# Side-chain replacements in a nanobody against SdhE

The target was the FAD assembly factor SdhE from Gammaproteobacteria.

Target sequence: MMASELRWRCRRGMRELDILLEDYLNQHYECASVEEQRAFKKLLALTDPQLYGYLLGKQVPAEKPLQRVVNRIIKAEKTLQ

Starting nanobody, numbered sequentially along the chain: QVQLQESGGGLVQSGGSLRLSCAASRNSFRIHAVGWYRQAPGNQRELVASINKNGGTAYVDSVKGRFTISRDIAENTVYLQMNSLNPEDTAVYYCKGLFPRGNILVDYWGKGTQVTVSS

Computed backbone of the complex, before any changes:
């Protein structure tokens, strides 16, 4: 998946969500393991309500790889504060 | 099933303009986002412009200021206005739509439309 397409899929039109996803893409994605990269791409294939629930709500993904990448995204945002 | 139909391609001289259309079938509901891609012979298909469901747009640097993506919600159609065309813009242009199905987004591609810019 090309870098421009990943960035397009990060843009959900919700400011808080867009910031979380684009910050992860800019600062962590390229250095992440192949497994984490695959999980991030799978996360981007979710609809906005589901993604909002995982990243900004208190919902936990059923799949372990998604749980791990969600936690990585949320933790990375806290580090940047 | 979602069907995407591109139109508006053709032959144009350098400096000219074309407007591409990407019409979604009446059965398509709640388009999440649409992207215009192009592919020149021997090259990878590249995203050139995108628009999301709330109207936010993005462009690659090579087309900024020359291309404008827009959406007509009533007609369920996305447009790509291409101005100041040059021969490097010659490609097959495809639209891709992202549509919600349950909790995932599903990709649908149009068939493509040829744009040829003569020098």
């Amino acid at each position: 998946m090309m870098a421009s397409e990943l960035r397009w899929r990060c843009r959900r039109g919700m400011r808080e969500l867009d910031i979380l996803l684009e910050d992860y893409l800019n600062q962590h994605y390229e250095c992440a393991s192949v497994e984490e990269q695959r999980a991030f791409k799978k996360l981007l294939a979710l609809t906005d309500p589901q993604l909002y629930g995982y990243l900004l709500g208190k919902q936990v993904p059923a799949e372990k790889p998604l749980q791990r990448v969600v936690n990585r995204i949320i933790k990375a945002e806290k580090t940047l504060q | 099933q979602v069907q995407l139909q591109e139109s508006g391609g053709g032959l144009v001289q350098s400096g000219g303009s074309l407007r591409l259309s990407c019409a979604a079938s009446r059965n398509s509901f709640r388009i999440h986002a649409v992207g215009w891609y192009r592919q020149a012979p021997g090259n990878q298909r590249e995203l050139v412009a995108s628009i999301n469901k709330n109207g936010g747009t993005a462009y690659v640097d090579s087309v900024k200021g020359r291309f404008t993506i827009s959406r007509d919600i009533a007609e369920n159609t996305v447009y790509l206005q291409m101005n100041s065309l040059n021969p490097e813009d010659t490609a097959v242009y495809y639209c891709k739509g992202l549509f919600p199905r349950g909790n995932i987004l599903v990709d649908y591609w149009g068939k493509g439309t040829q744009v040829t810019v003569s020098s």

All structures and binding outcomes described here were computed, and none was measured.

## CDR2 and the surroundings of target W8

The first mutant, G56L in CDR2, was predicted to leave binding about the same. The glycine had made no steady contact, whereas the leucine lay against target R11. That added contact brought no clear benefit, and the starting design remained the running best.

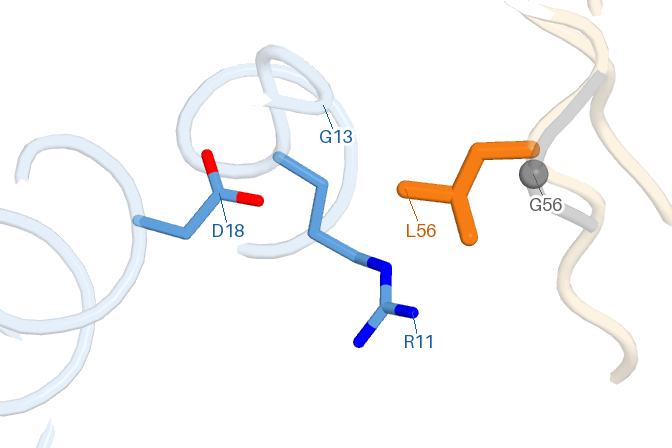
G56L is shown near target R11, G13 and D18, with the old side chain gray, the new one orange and target residues blue. Here and below, any dashes link polar atoms that lie close in one sampled model; the description keeps to bonds found in a majority of the models.

G35S+N52W was expected to reduce affinity greatly. Binder G35 in CDR1 had grazed target W8, and N52 in CDR2 had sat at the edge of the target's R11–G13 loop. The mutant could not be placed reliably on SdhE. Either larger side chain may have crowded the interface, but their effects were not separated.

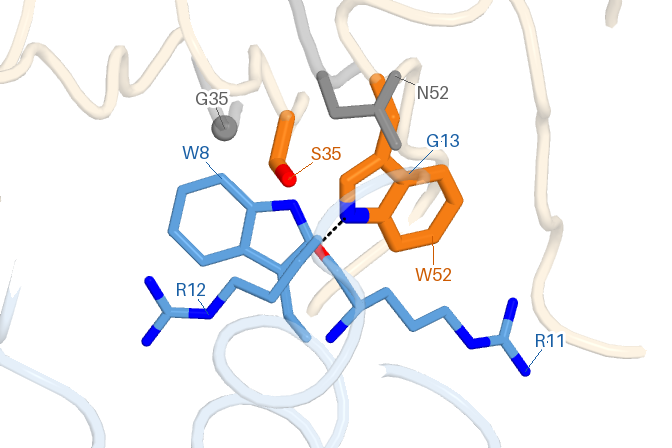
N52W and G35S are shown with target W8, R11, R12 and G13.

I104T in CDR3 was computed to be roughly neutral and was not kept. Like the isoleucine, the smaller, more polar threonine only brushed target A45, L46 and T47. Binder N54 gained packing against target G13, and binder N103 against target Q50, to no evident advantage.

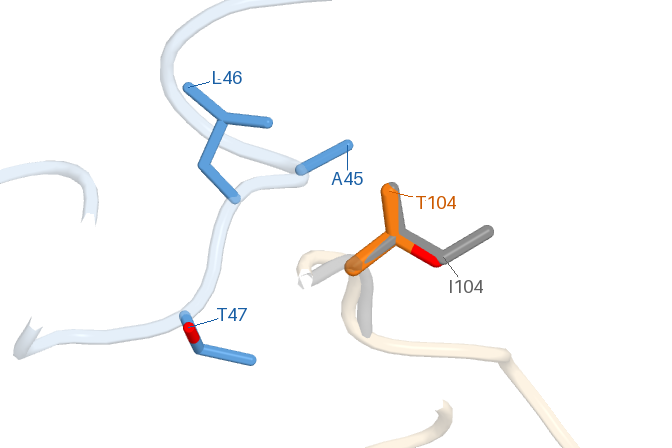
I104T is shown beside target A45, L46 and T47.

G35V alone was predicted to impair binding. It put a branched side chain where the binder's glycine had just reached target W8, and no dependable complex emerged. The large indole ring probably needed the room that glycine left open.

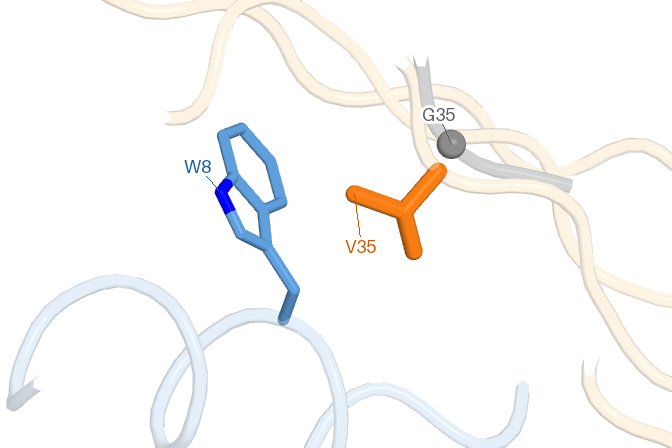
G35V is shown next to target W8.

K96G in CDR3 was computed to be strongly unfavorable. The lysine had formed a salt bridge with target E5 and rested against W8, although it also lay near the like charge of target R9. With glycine, the binding mode became uncertain. Losing the charge pair and the packing apparently outweighed any relief from repulsion.

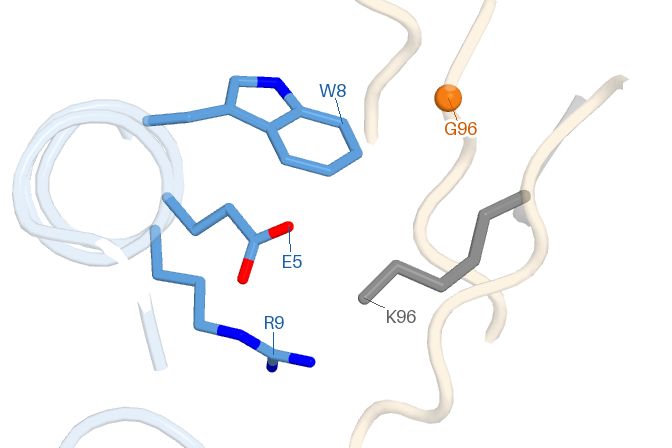
K96G is shown with target E5, W8 and R9.

## The CDRs between target W8 and T47

G35S+G102S+L105D was predicted to impair binding severely. In CDR3, L105 had packed against target T47 and shared a backbone hydrogen bond with target A45. Binder G35 and G102 had only skimmed target W8 and T47, respectively. No reliable pose was found. A charged aspartate seemed a poor substitute for a packing leucine, but the loss of either glycine could also have mattered.

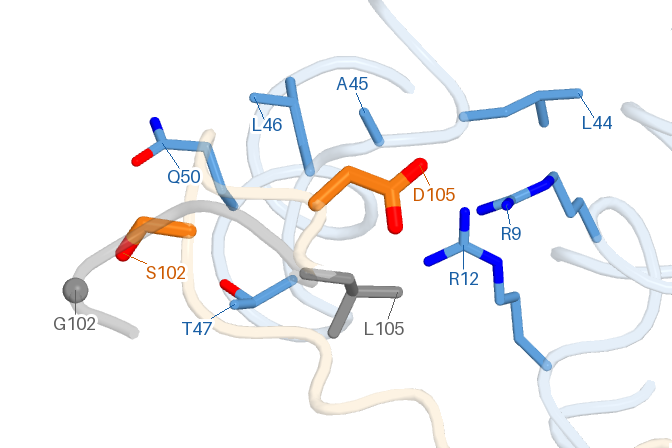
L105D and G102S are overlaid on the earlier design's pose, near target A45, L46 and T47.

G35W+N54Q+L98R was expected to reduce affinity sharply. Binder L98 in CDR3 had lain against target W8 and R9, N54 had hydrogen-bonded to the backbone of target G13, and G35 had bordered W8. The mutant's contacts could not be assigned. An arginine beside target R9 may have been repelled, and a tryptophan at binder position 35 may not have fitted, though neither was tested alone.

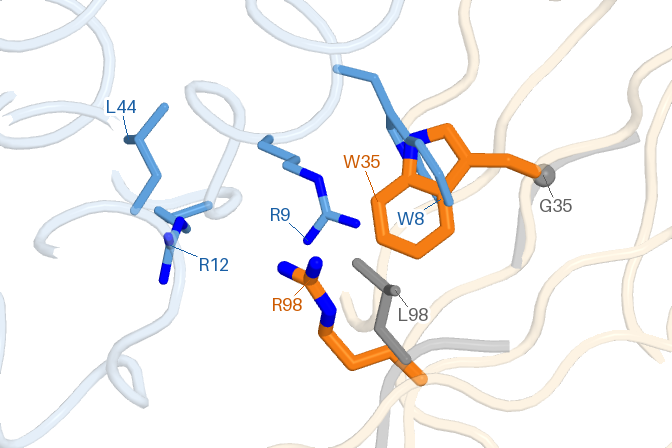
L98R and G35W are laid onto the earlier design's pose, with target W8, R9, R12 and L44.

A33G+A58M+I104T was predicted to improve binding and became the running best. In CDR2, A58 had hardly reached target R11, while the long, flexible methionine packed against R7 and W8 on the target helix. In CDR1, glycine gave up most of the contact A33 had made with W8, and binder position 104 stayed peripheral.

Binder N52 also gained hydrogen bonds to target W8 and the R11 backbone, while binder N54 lost its bond to target G13. This suggested that CDR2 had settled differently around the tryptophan, but no single replacement could take the credit. All three were carried forward.

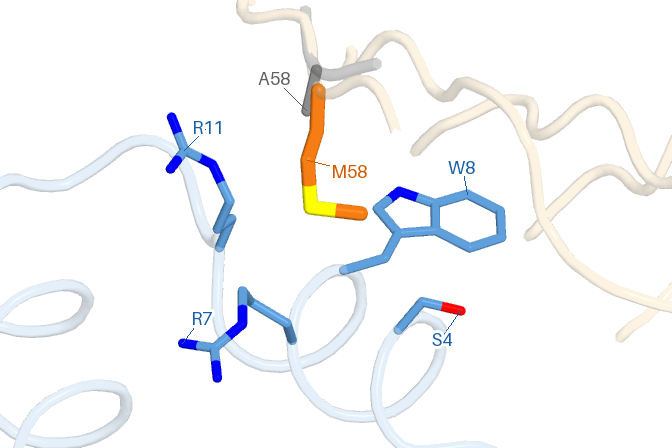
A58M is shown with target S4, R7, W8 and R11.

## Along the target's R11–G13 loop

N54Y+T57S, both in CDR2, was computed to be unfavorable. The tyrosine packed against target R12 and G13, which the asparagine had only brushed, and the serine kept the threonine's marginal contact with target R11. However, binder N52 lost its hydrogen bonds to target W8 and the R11 backbone. The new packing may have been worth less than those bonds.

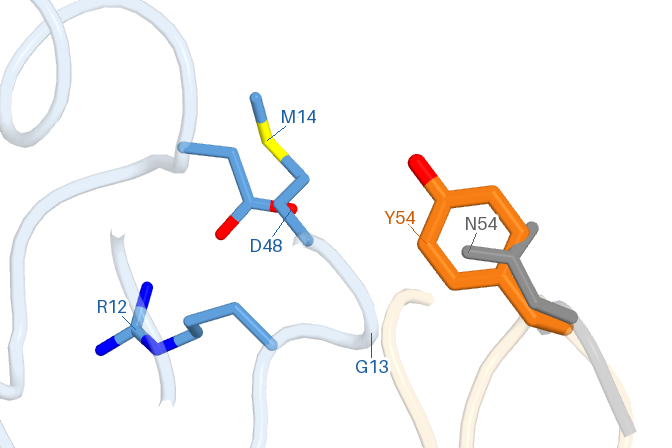
N54Y is shown near target R12, G13, M14 and D48.

For G35N+T57L+G102Q, a large drop in affinity was expected. The original residues had made only glancing contact with target W8, R11 and T47, respectively, and the mutant had no trustworthy placement. Crowding at binder position 35 would fit the earlier replacements there, although the other changes could have contributed.

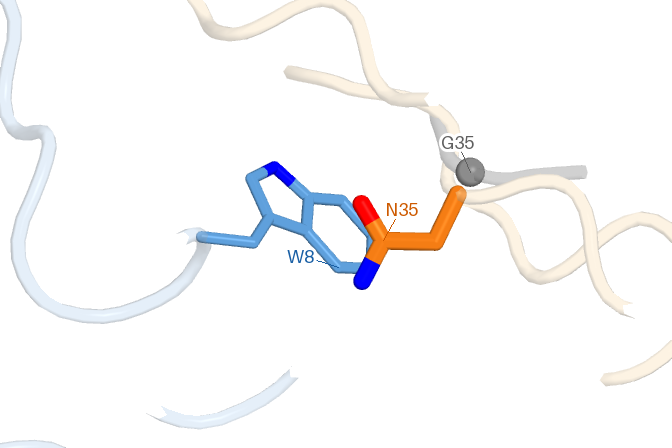
G35N is superimposed on the earlier design's pose beside target W8.

G33A+N52K+T104D was predicted to impair binding greatly. Binder N52 had hydrogen-bonded to target W8 and the R11 backbone, whereas G33 and T104 had only light contact with the target. The resulting complex was poorly defined. A long, positive lysine would plausibly miss the asparagine's bonds and sit badly near target R11 and R12, but its effect could not be separated from the restored alanine or the new aspartate.

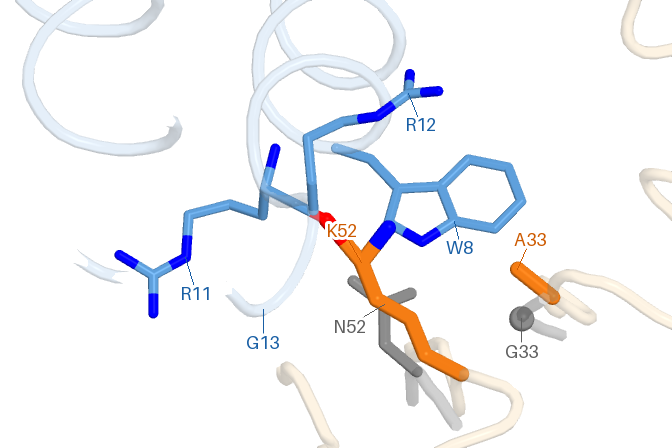
N52K and G33A are shown with target W8, R11, R12 and G13.

## The target's S4–R9 helix and its flanks

D107E in CDR3 was expected to enhance affinity and joined the running best. Like the aspartate, the glutamate formed a salt bridge with target R9 while lying near the like charge of target E5. Elsewhere, binder M58 gained packing against target S4 and binder L105 against target A45, while binder K96 lost its packing with W8. The extra methylene may have let the salt bridge persist as the nanobody shifted into a better fit.

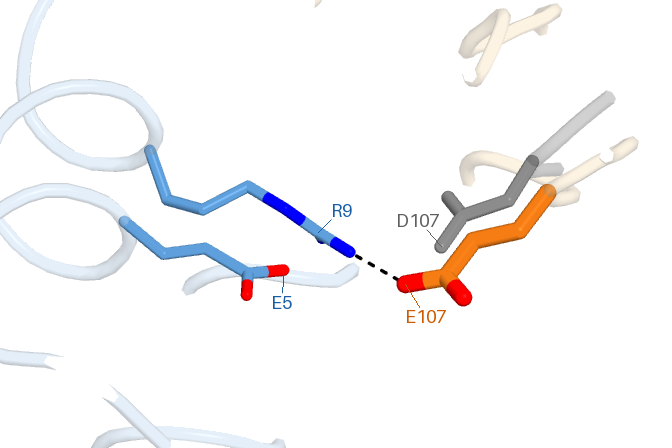
D107E is shown with target E5 and R9.

G56L+T57F was computed to make little difference and was not carried forward. Neither CDR2 position had held a steady contact in the running best. The leucine only grazed target G13 and D18, the phenylalanine scarcely met target R11, and binder M58 lost its packing against target R7. The added hydrophobic bulk thus found little surface to cover.

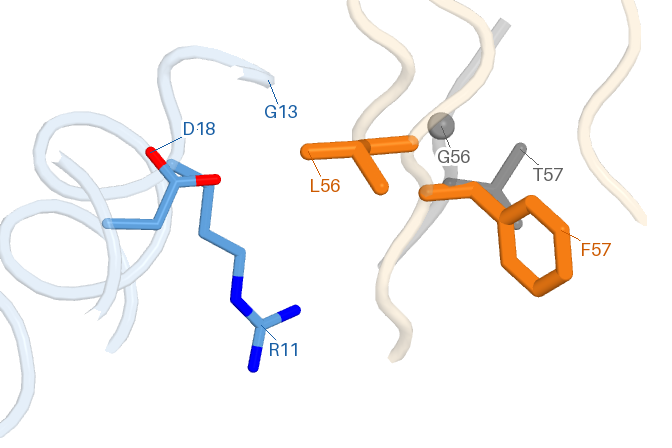
G56L and T57F are shown near target R11, G13 and D18.

V34I+S50Y+L105D was computed to be highly unfavorable. Binder S50 in CDR2 had packed against target W8, V34 in CDR1 had been at the fringe of that ring, and L105 had covered target A45 and T47. No convincing pose remained. Tyrosine may have been too large for the serine's place, and aspartate again removed a nonpolar side chain from CDR3, so the cause stayed unresolved.

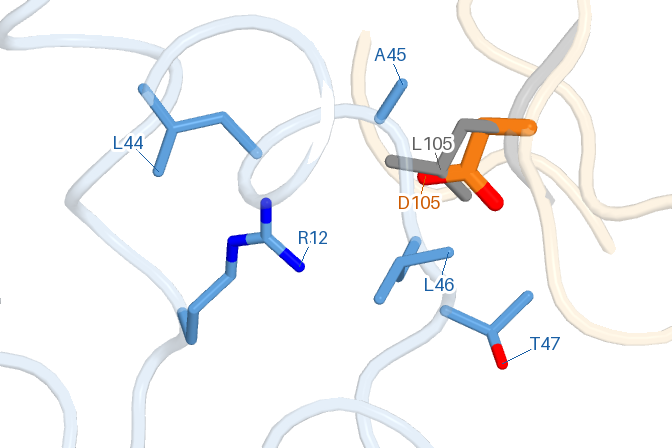
L105D is placed on the earlier design's pose, with target R12 and L44 through T47.

G33V+M58I+E107Y was predicted to weaken binding drastically. It removed the binder's negative partner for target R9, exchanged the methionine spanning target S4, R7 and W8 for a shorter, branched residue, and added bulk where binder G33 had skirted W8. Any of these could have been costly, and the modelled complex was too uncertain to distinguish them.

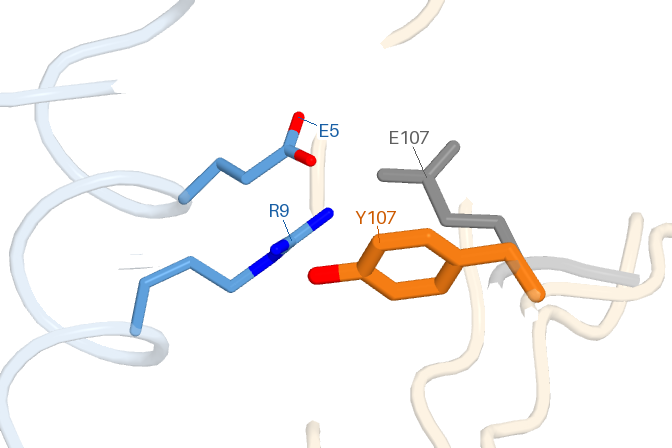
E107Y is overlaid on the earlier design's pose near target E5 and R9.

## CDR3 and the target's A45–T47 segment

G56L+T104M was predicted to improve binding, and both replacements entered the running best. Binder L56 packed against target R11, where glycine had offered no steady contact. Binder M104 settled against target A45, which threonine had only brushed. Longer nonpolar side chains thus seemed to extend the interface at its edges. G56L had made little difference in earlier backgrounds, but T104M was never tested alone, so the gain belonged to the pair.

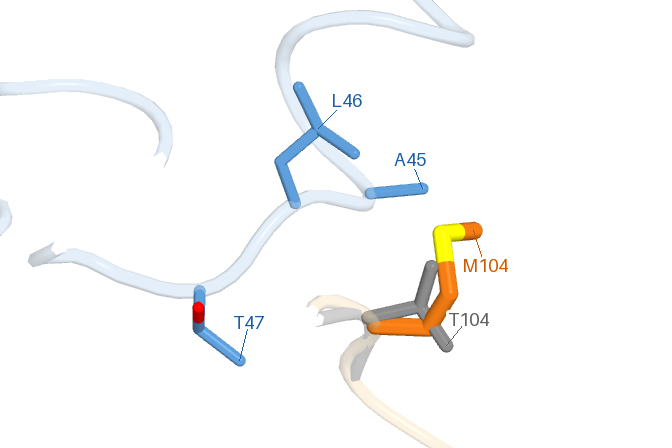
T104M is shown beside target A45, L46 and T47.

L105S was expected to reduce affinity greatly. The leucine had packed across target A45, L46 and T47, with its backbone hydrogen-bonded to that of A45. Serine could in principle make the same backbone bond, yet no reliable complex was obtained. This single replacement suggested that the leucine side chain helped hold CDR3 against the target.

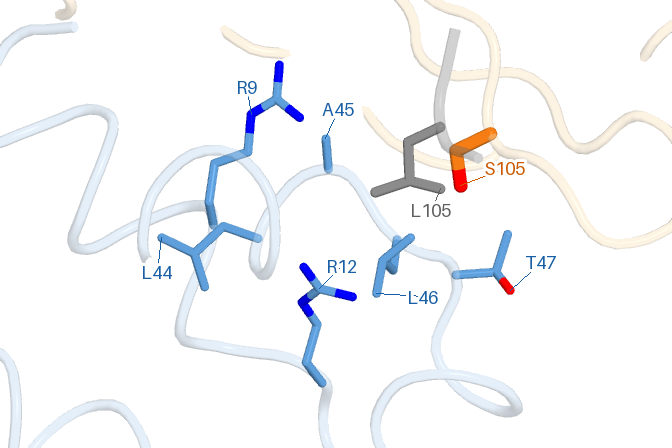
L105S is laid onto the earlier design's pose, with target R9, R12 and L44 through T47.

S50N+L98N+P100R was computed to be very unfavorable. Binder S50 and L98 had both rested against target W8, with L98 also meeting target R9, while P100 in CDR3 had only skimmed target T47. The mutant's placement was unresolved. Polar amides probably suited the surroundings of the indole poorly, and losing the proline may have altered the loop's shape.

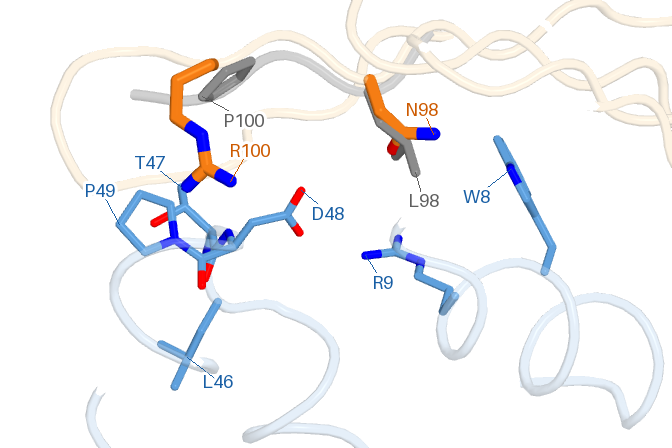
L98N and P100R are superimposed on the earlier design's pose near target W8, R9, T47 and D48.

G35L+L56T+L105W was predicted to impair binding severely. It enlarged binder G35 beside target W8, shortened the side chain lying against target R11, and put a bulky ring where leucine had fitted target A45–T47. No dependable pose resulted. Excess bulk at binder position 35 or 105 was a plausible cause, but neither was isolated.

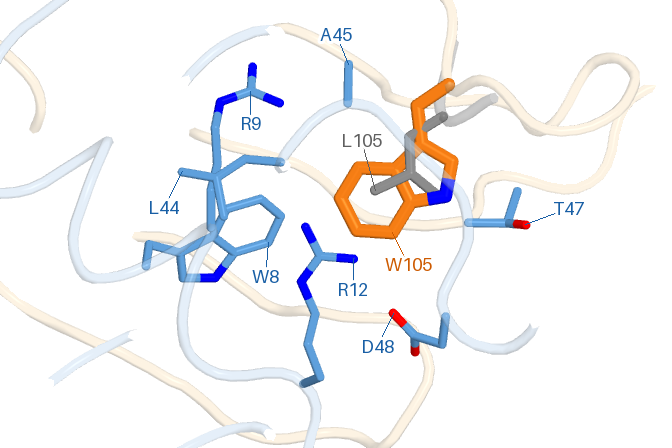
L105W is shown with target W8, R9, R12, A45 and T47.

## The interface as a whole

The best design overall came from the G56L+T104M mutant and carried A33G+G56L+A58M+I104M+D107E relative to the start. It was predicted to bind far better than the starting nanobody, with a confidently modelled interface.

Final sequence: QVQLQESGGGLVQSGGSLRLSCAASRNSFRIHGVGWYRQAPGNQRELVASINKNGLTMYVDSVKGRFTISRDIAENTVYLQMNSLNPEDTAVYYCKGLFPRGNMLVEYWGKGTQVTVSS

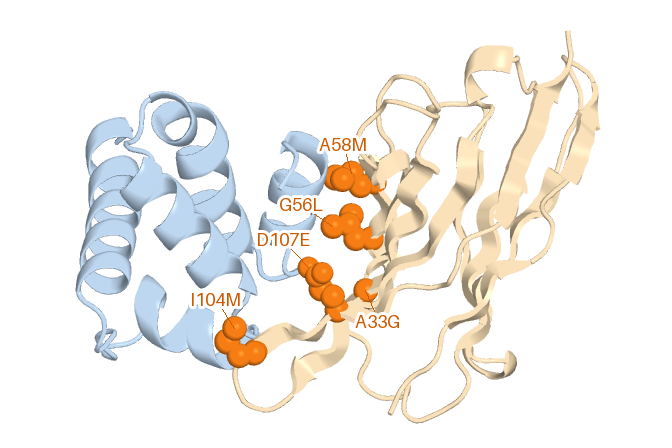
The final complex is shown with the target pale blue, the binder pale orange and side chains that differ from the start as orange spheres.

The predictions favored a binder that surrounded target W8 without crowding it. Framework Y37 and L47 joined S50, M58 and L98 in packing around that residue, with glycines at binder positions 33 and 35. A short amide at binder position 52 supplied hydrogen bonds to target W8 and the R11 backbone.

Around this center, the favored design matched the target's charges: binder K96 paired with target E5, binder K53 with target D48, and binder E107 with target R9, where glutamate was preferred to aspartate. In CDR3, N103 and L105 made backbone hydrogen bonds to target T47 and A45, and leucine was the best side chain tried at 105. Nonpolar L56 and M104, favored as a pair, covered target R11 and A45.

The clearest changes to avoid, each predicted to impair binding alone, were G35V, K96G and L105S. Every mutant that added a side chain at binder position 35 fared worse. So did those replacing S50, N52 or L98, although that evidence came only from combined replacements. Extra bulk at binder positions 54–57 gave no predicted gain unless accompanied by a change elsewhere.